# Designing an antibody against a Neptuniibacter nucleotidyltransferase domain

Our target is a nucleotidyltransferase domain-containing protein from Neptuniibacter, possibly just one domain of it: MTNQQLAKQLGINTATLLDLQQILSTHLSSKNIVNAFGSRSRGNAKKFSDLDLCITGDSLSYTQLAKIKEELSESDIPIFVEVTQETDLSDSFKQAIKEDFINIPF

Our starting binder is an antibody Fv, with each chain numbered sequentially and its residues labelled VH or VL to distinguish them from the target's: VH: QVQLKESGPGLVAPSQSLSITCTVSGFSLTSYPVNWIRQPPGKGLEWLGMILDRGKTIYNSALKSRLSITKDNSKSQVFLKMNSLQTDDTARYYCARMYEGEDDNTYLDYWGQGTLVTVSA VL: DIQMTQTTSSLSASLGDRVTISCRASHDIDNYLNWYQQKPDGTLKLLIYYASSLHSGVPSRFSGSGSGTDYSLTISNLEQEDVATYFCQQSYDYRLTFGGGTKLEIK

Predicted structure:
């Protein structure tokens, strides 16, 4: 899937996707996977809906996750990007969102 | 009925800060974004930024370093602050409500009457 | 950022005329274009959203058309109350931009 196709599926512009990917690559390693879920992954988001992300793979410390959230908040990305990691989620919530996952490469 | 009203200082000296309040009625700030737009005398409209219903702000990229938009949902007020004013910041300043439709349509359906701000020594 | 251009800054027409105001975007905006009327006293009012959809309470003599980068507002059967400046505005991007405006006068 090209970045143009992924941005269209998530209902965001390509510049926003590229900014997101740059931030992720700065803070994460090849042992991490990032998936979108929620309304943007299902294709029914509104223009300003949040982008919900789940990080899997190697666990992040609280400080590492906070730095990602801070950089996203301070970036030119115009929507809220909600970031969680899988290890912080309840089993029931993890199962609820897995059907929605769309991979965001970085 | 939906109304927006701007209240500002009228006259401000260069290098000072501008503060304008948009007081709204007939809708909740938790349900609708509010935008700020200005118009220099004899010129067109310039979008300054918006505050979304959940509080995220988006700014005109050229003015971002000088702008701050905040709100108080319980007082039905949106605030515009602009730092380091110069004479070319003289304009009529408007606030406007944004409607979000089903097909990602967004538009400014209600506008305040605007308040003139003059930046002069 | 997406630049919006209204090449005609002013135009004059007679009562009853049909006038067309043009707006061009620097990028394809996929019909996410709105039209606003500013009366001489400075009050602003939405006319058209999504290129061609008439906002509630707007007279049917106003219509919008276009696609891609090229859009138009048409006023049929021009009336005195139509003396105003007309602005296009794109809502494709998160950051909004307006055209420079077209001032309409009745001769």

Nobody has measured binding here; every structure and effect comes from computational prediction.

## 1. VL Y92K

We begin in CDR-L3, where VL Tyr92 only grazes the target's Lys47. With Y92K adopted, the binder is predicted to bind about as before. The lysine grazes Lys47 too, so neither side chain seems to contribute much. We keep tyrosine.

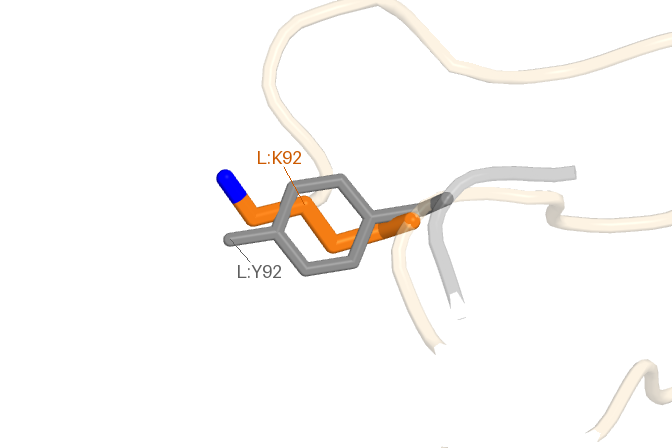
VL Y92K, with the old side chain gray and the new one orange; target residues, blue in these close-ups, are too distant to appear. In every panel, a dashed line is a polar contact in that particular model; the text counts only contacts that most of the models share.

## 2. VH E100P and VL Y94G

VH Glu100, in CDR-H3, brushes Phe48, while VL Tyr94, in CDR-L3, rests against Lys47, Phe48, Pro78 and Ile79. This mutant is predicted to be a far weaker binder than the running best, and we drop it. It has no reliable docked arrangement. Glycine removes a broad aromatic surface and proline constrains a loop; either could be responsible.

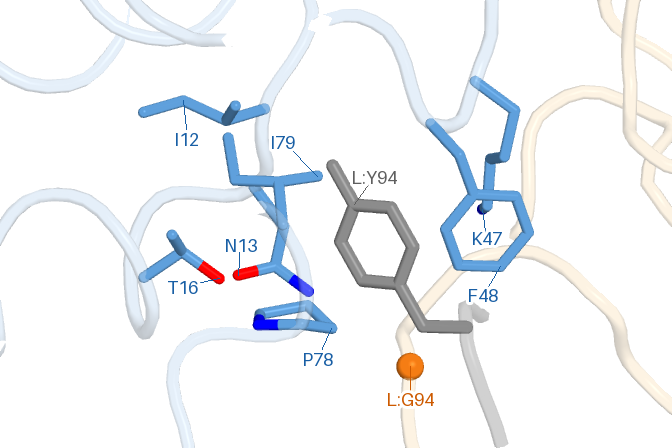
VL Y94G beside target residues including Lys47, Phe48, Pro78 and Ile79.

## 3. VH K56L

In CDR-H2, VH Lys56 lies against Pro78 and Phe80. Adding K56L is expected to weaken binding, so lysine stays. Leucine touches Ile79 and Phe80 but leaves Pro78. Perhaps this spot prefers a long, flexible chain with a polar tip.

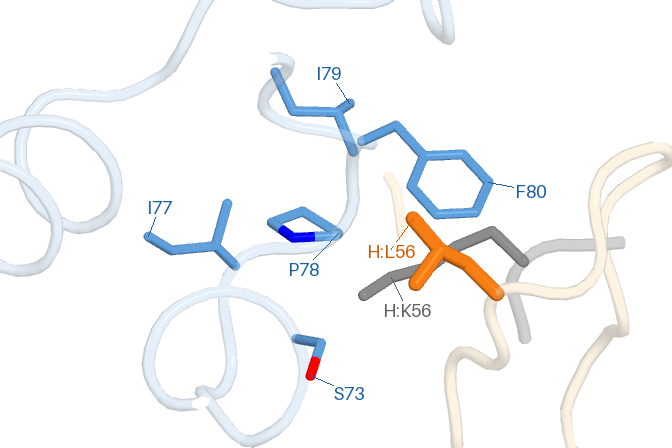
VH K56L near the target's Pro78, Ile79 and Phe80.

## 4. VH P33L and VH M98L

VH Pro33, in CDR-H1, has no stable contact, and VH Met98, in CDR-H3, skims Phe48. Once both swaps are in, the modelled binder holds the target more tightly, and becomes the running best. Both leucines now press on Phe48, as does VH Glu100. Enclosing that hydrophobic ring probably helps, though we cannot divide the credit.

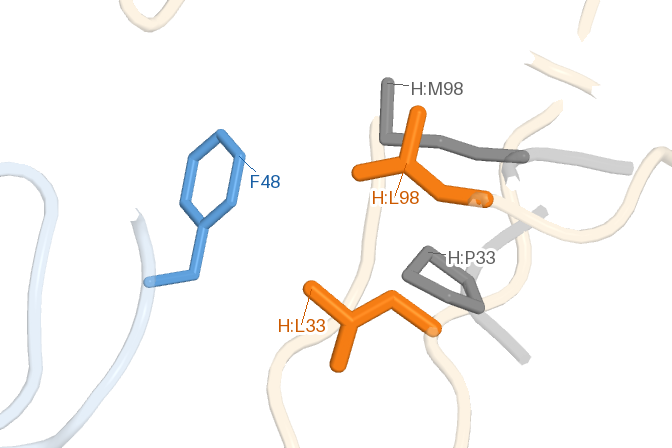
VH M98L and VH P33L around the target's Phe48.

## 5. VH T106E and VL S91Q

Both positions meet Lys47: VH Thr106 in CDR-H3 by packing, VL Ser91 in CDR-L3 through a backbone hydrogen bond. The computed mutant is a weaker binder than the running best, so we set it aside. Glutamine keeps the bond, and glutamate adds a salt bridge to Lys47 and touches Phe48. But VH Leu98 loses its packing on Phe48 and VH Glu100 its backbone bond there, suggesting that the larger side chains crowd their neighbours.

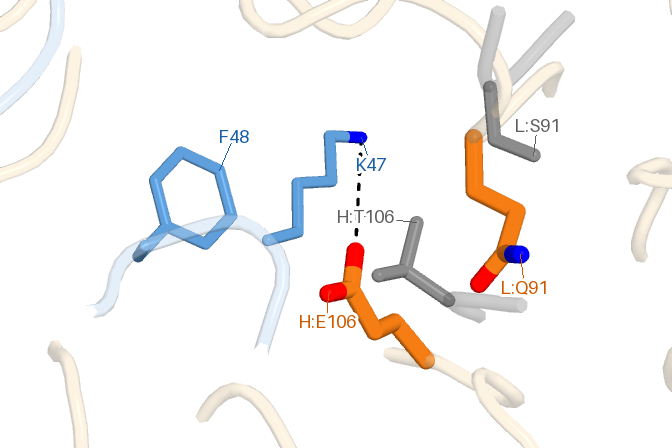
VH T106E and VL S91Q with the target's Lys47 and Phe48.

## 6. VH L33I and VH D104G

VH Leu33 sits on Phe48, and VH Asp104, in CDR-H3, on Lys47. Adding these swaps is predicted to make little difference, and we take neither. Isoleucine still reaches Phe48, while glycine just brushes Ala45 and Lys47. The aspartate appears dispensable, unless the two effects cancel.

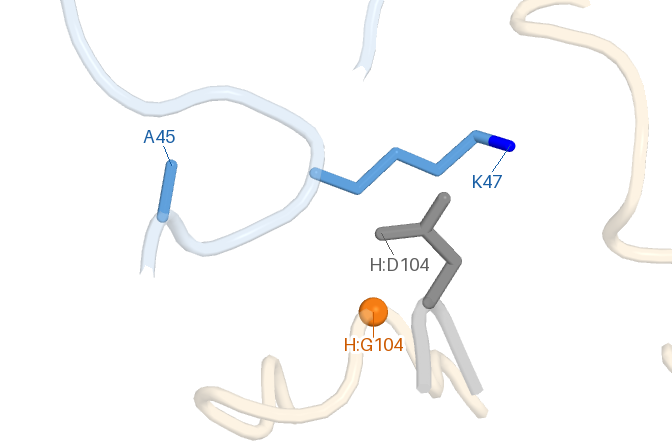
VH D104G beside the target's Ala45 and Lys47.

## 7. VL Y94F

VL Tyr94 now covers Lys47, Phe48 and Pro78. With Y94F, the binder is predicted to hold the target more loosely, so tyrosine remains. Phenylalanine actually adds Ile12 and Ile79 to those contacts. However, hydrogen bonds from VH Lys56 to Ser75 and from VL Asp93 to Lys47 disappear. Removing the hydroxyl may shift the fit subtly.

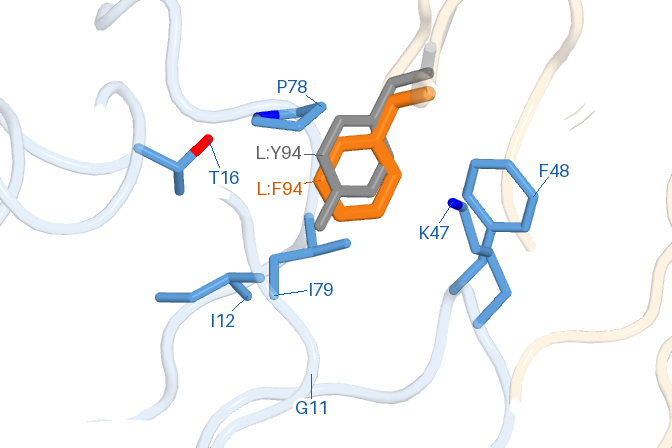
VL Y94F among target residues including Ile12, Lys47, Phe48, Pro78 and Ile79.

## 8. VH I58P and VL D93N

VH Ile58, in CDR-H2, spans Phe48 and Pro78; the backbone of VL Asp93, in CDR-L3, hydrogen-bonds to Lys47. This mutant comes out of the prediction weaker than the running best, and we discard it. Asparagine preserves the bond, but proline leaves Phe48 and scarcely reaches Pro78. Lost hydrophobic packing is the likelier cause, though neither swap is tested alone.

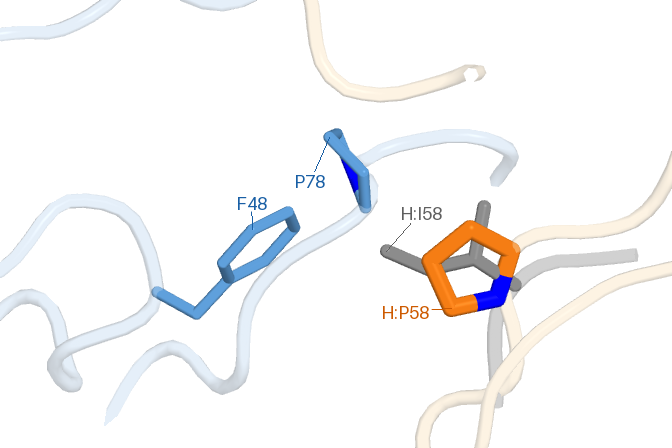
VH I58P near the target's Phe48 and Pro78.

## 9. VL S91A

Back to VL Ser91 and its bond to Lys47. Adding S91A should, by the prediction, leave binding about the same. Alanine makes the same backbone bond, so the serine hydroxyl seems unnecessary. The running best stands.

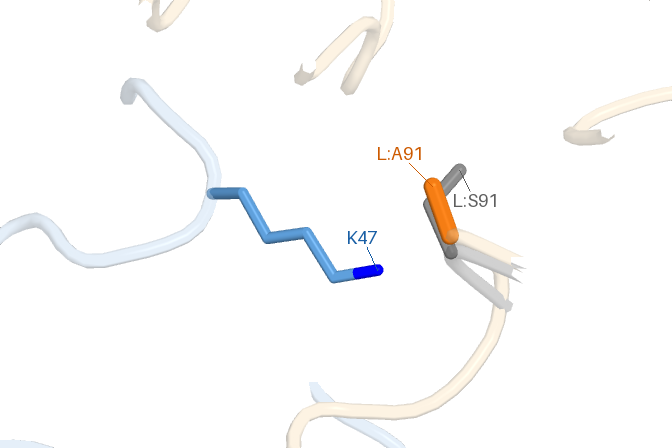
VL S91A beside the target's Lys47.

## 10. VH D104L

VH Asp104 still leans on Lys47. Once D104L is adopted, the binder is predicted to bind far more tightly, giving us a new running best. Leucine settles against Gly11 instead. VH Glu102 picks up Asn44 and Lys46, and VL Tyr94 hydrogen-bonds to the Asn13 backbone, although VL Ser91 and VL Asp93 release Lys47. Glycine has no side chain, so leucine can plausibly nestle against its backbone without the cost of burying a charge.

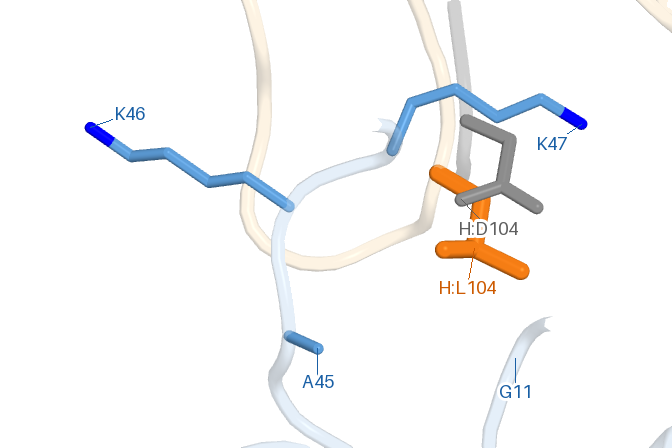
VH D104L with the target's Gly11, Ala45, Lys46 and Lys47.

## 11. VL R95T

VL Arg95, in CDR-L3, has no lasting contact with the target. The R95T mutant is essentially no different from the running best in predicted binding. Threonine finds no partner either, which probably explains it. We retain arginine.

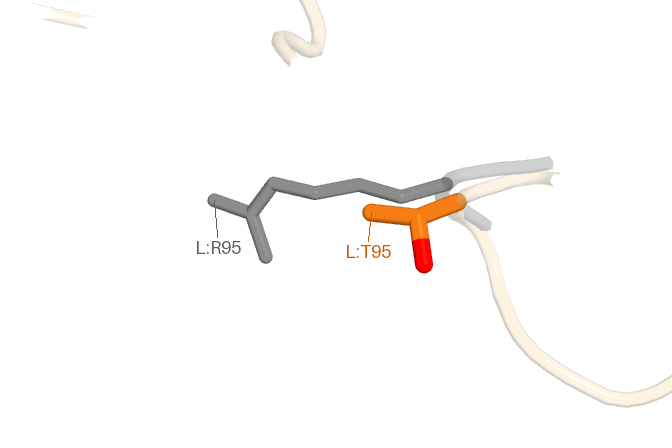
VL R95T, with no target residue near enough to draw.

## 12. VH G101D

In CDR-H3, VH Gly101 lightly touches Ala45, Lys46 and Lys47. Adding G101D is expected to make binding much weaker, so glycine stays. Despite those lysines, aspartate finds no stable partner. VH Glu100 also loses Phe48, and VH Lys56 slips off Pro78. The loop may need glycine's small size or backbone freedom.

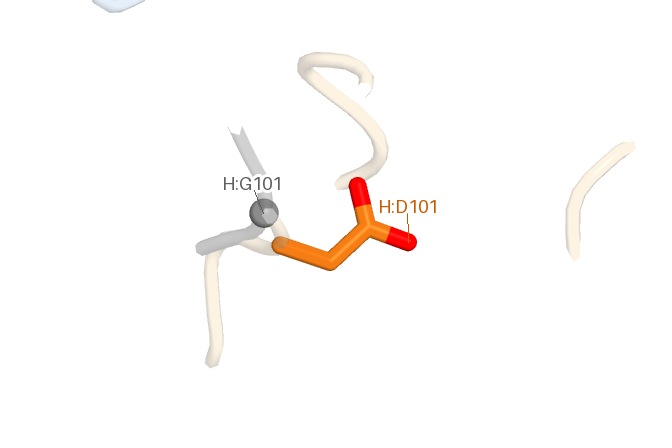
VH G101D, with the old binder laid onto the new pose and no target residue close enough to show.

## 13. VL Y94F

We revisit VL Tyr94, which now touches Asn13, Lys47, Phe48 and Pro78 and bonds to the Asn13 backbone. With Y94F, predicted binding this time stays about as before, and we keep tyrosine. Phenylalanine trades Asn13 for Ile12 and Ile79. The hydroxyl's value seems to depend on its surroundings; the contacts don't clearly say why.

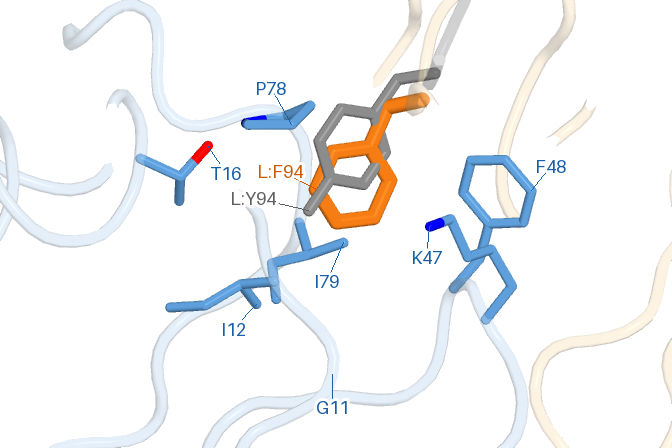
VL Y94F with target residues including Ile12, Lys47, Phe48, Pro78 and Ile79.

## 14. VH R54L and VH L98A

VH Arg54, in CDR-H2, forms salt bridges with Asp50 and Glu82 and rests on Phe80; VH Leu98 meets Phe48. This mutant is modelled as a weaker binder than the running best, and we leave it behind. Neither replacement keeps a stable contact. New backbone bonds elsewhere apparently cannot offset losing both charge pairing and packing, but we cannot separate those losses.

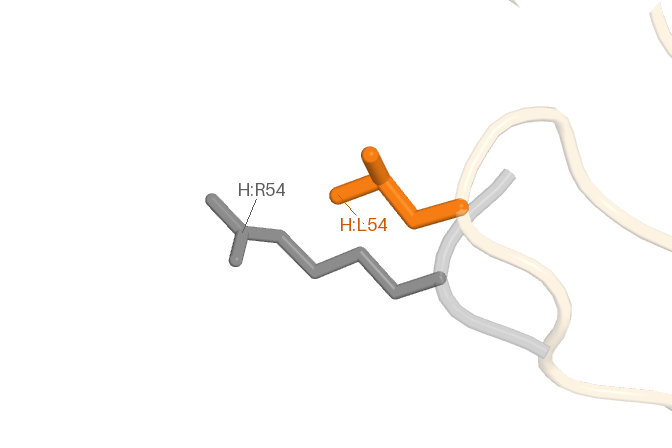
VH R54L, with the old binder laid onto the new pose and no target residue within drawing range.

## 15. VH L104Y

VH Leu104 lies against Gly11. Adding L104Y is predicted to weaken binding, so leucine stays. Tyrosine touches Gly11, Ala45, Lys46 and Lys47, yet VH Glu102 loses Asn44 and Lys46, and VL Tyr94 loses its Asn13 bond. The ring may be too bulky to leave those neighbours in place.

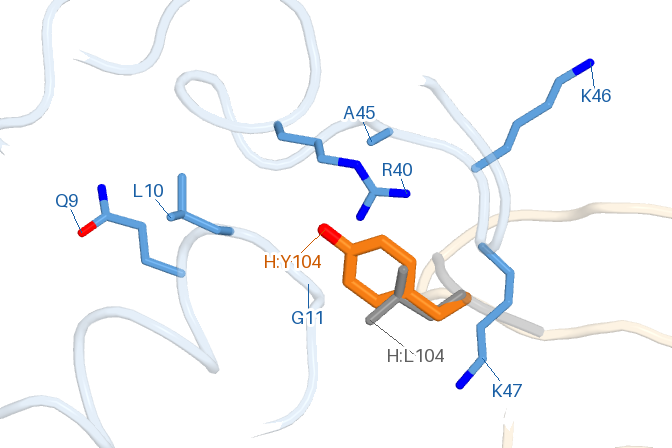
VH L104Y near target residues including Gly11, Ala45, Lys46 and Lys47.

## What this target wants

Our best design carries VH P33L, M98L and D104L, and is predicted to bind far better than the start, with a confidently modelled interface: VH: QVQLKESGPGLVAPSQSLSITCTVSGFSLTSYLVNWIRQPPGKGLEWLGMILDRGKTIYNSALKSRLSITKDNSKSQVFLKMNSLQTDDTARYYCARLYEGEDLNTYLDYWGQGTLVTVSA VL: DIQMTQTTSSLSASLGDRVTISCRASHDIDNYLNWYQQKPDGTLKLLIYYASSLHSGVPSRFSGSGSGTDYSLTISNLEQEDVATYFCQQSYDYRLTFGGGTKLEIK

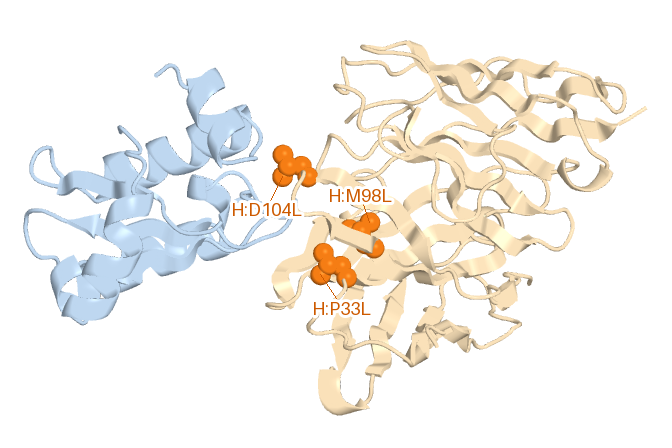
The final complex, with the target pale blue, the binder pale orange and the changed side chains as orange spheres.

So what do the predictions favor? First, hydrophobic side chains around the target's Phe48: VH Leu33, Met50, Leu52, Ile58 and Leu98, plus an aromatic ring at VL 94. Second, a medium-sized nonpolar residue at VH 104 against Gly11, where leucine beats both aspartate and tyrosine. Third, long, positively charged side chains at the edge: VH Arg54 for Asp50 and Glu82, and VH Lys56 near Pro78.

They favor keeping VH Gly101 as well, while VL 92 and 95 tolerate the swaps we see. Proline at VH 58 or 100 is suspect, though only tried in pairs. And avoid adding acid or bulk simply because the target's lysines are nearby: extra contacts can come at the expense of the neighbouring fit.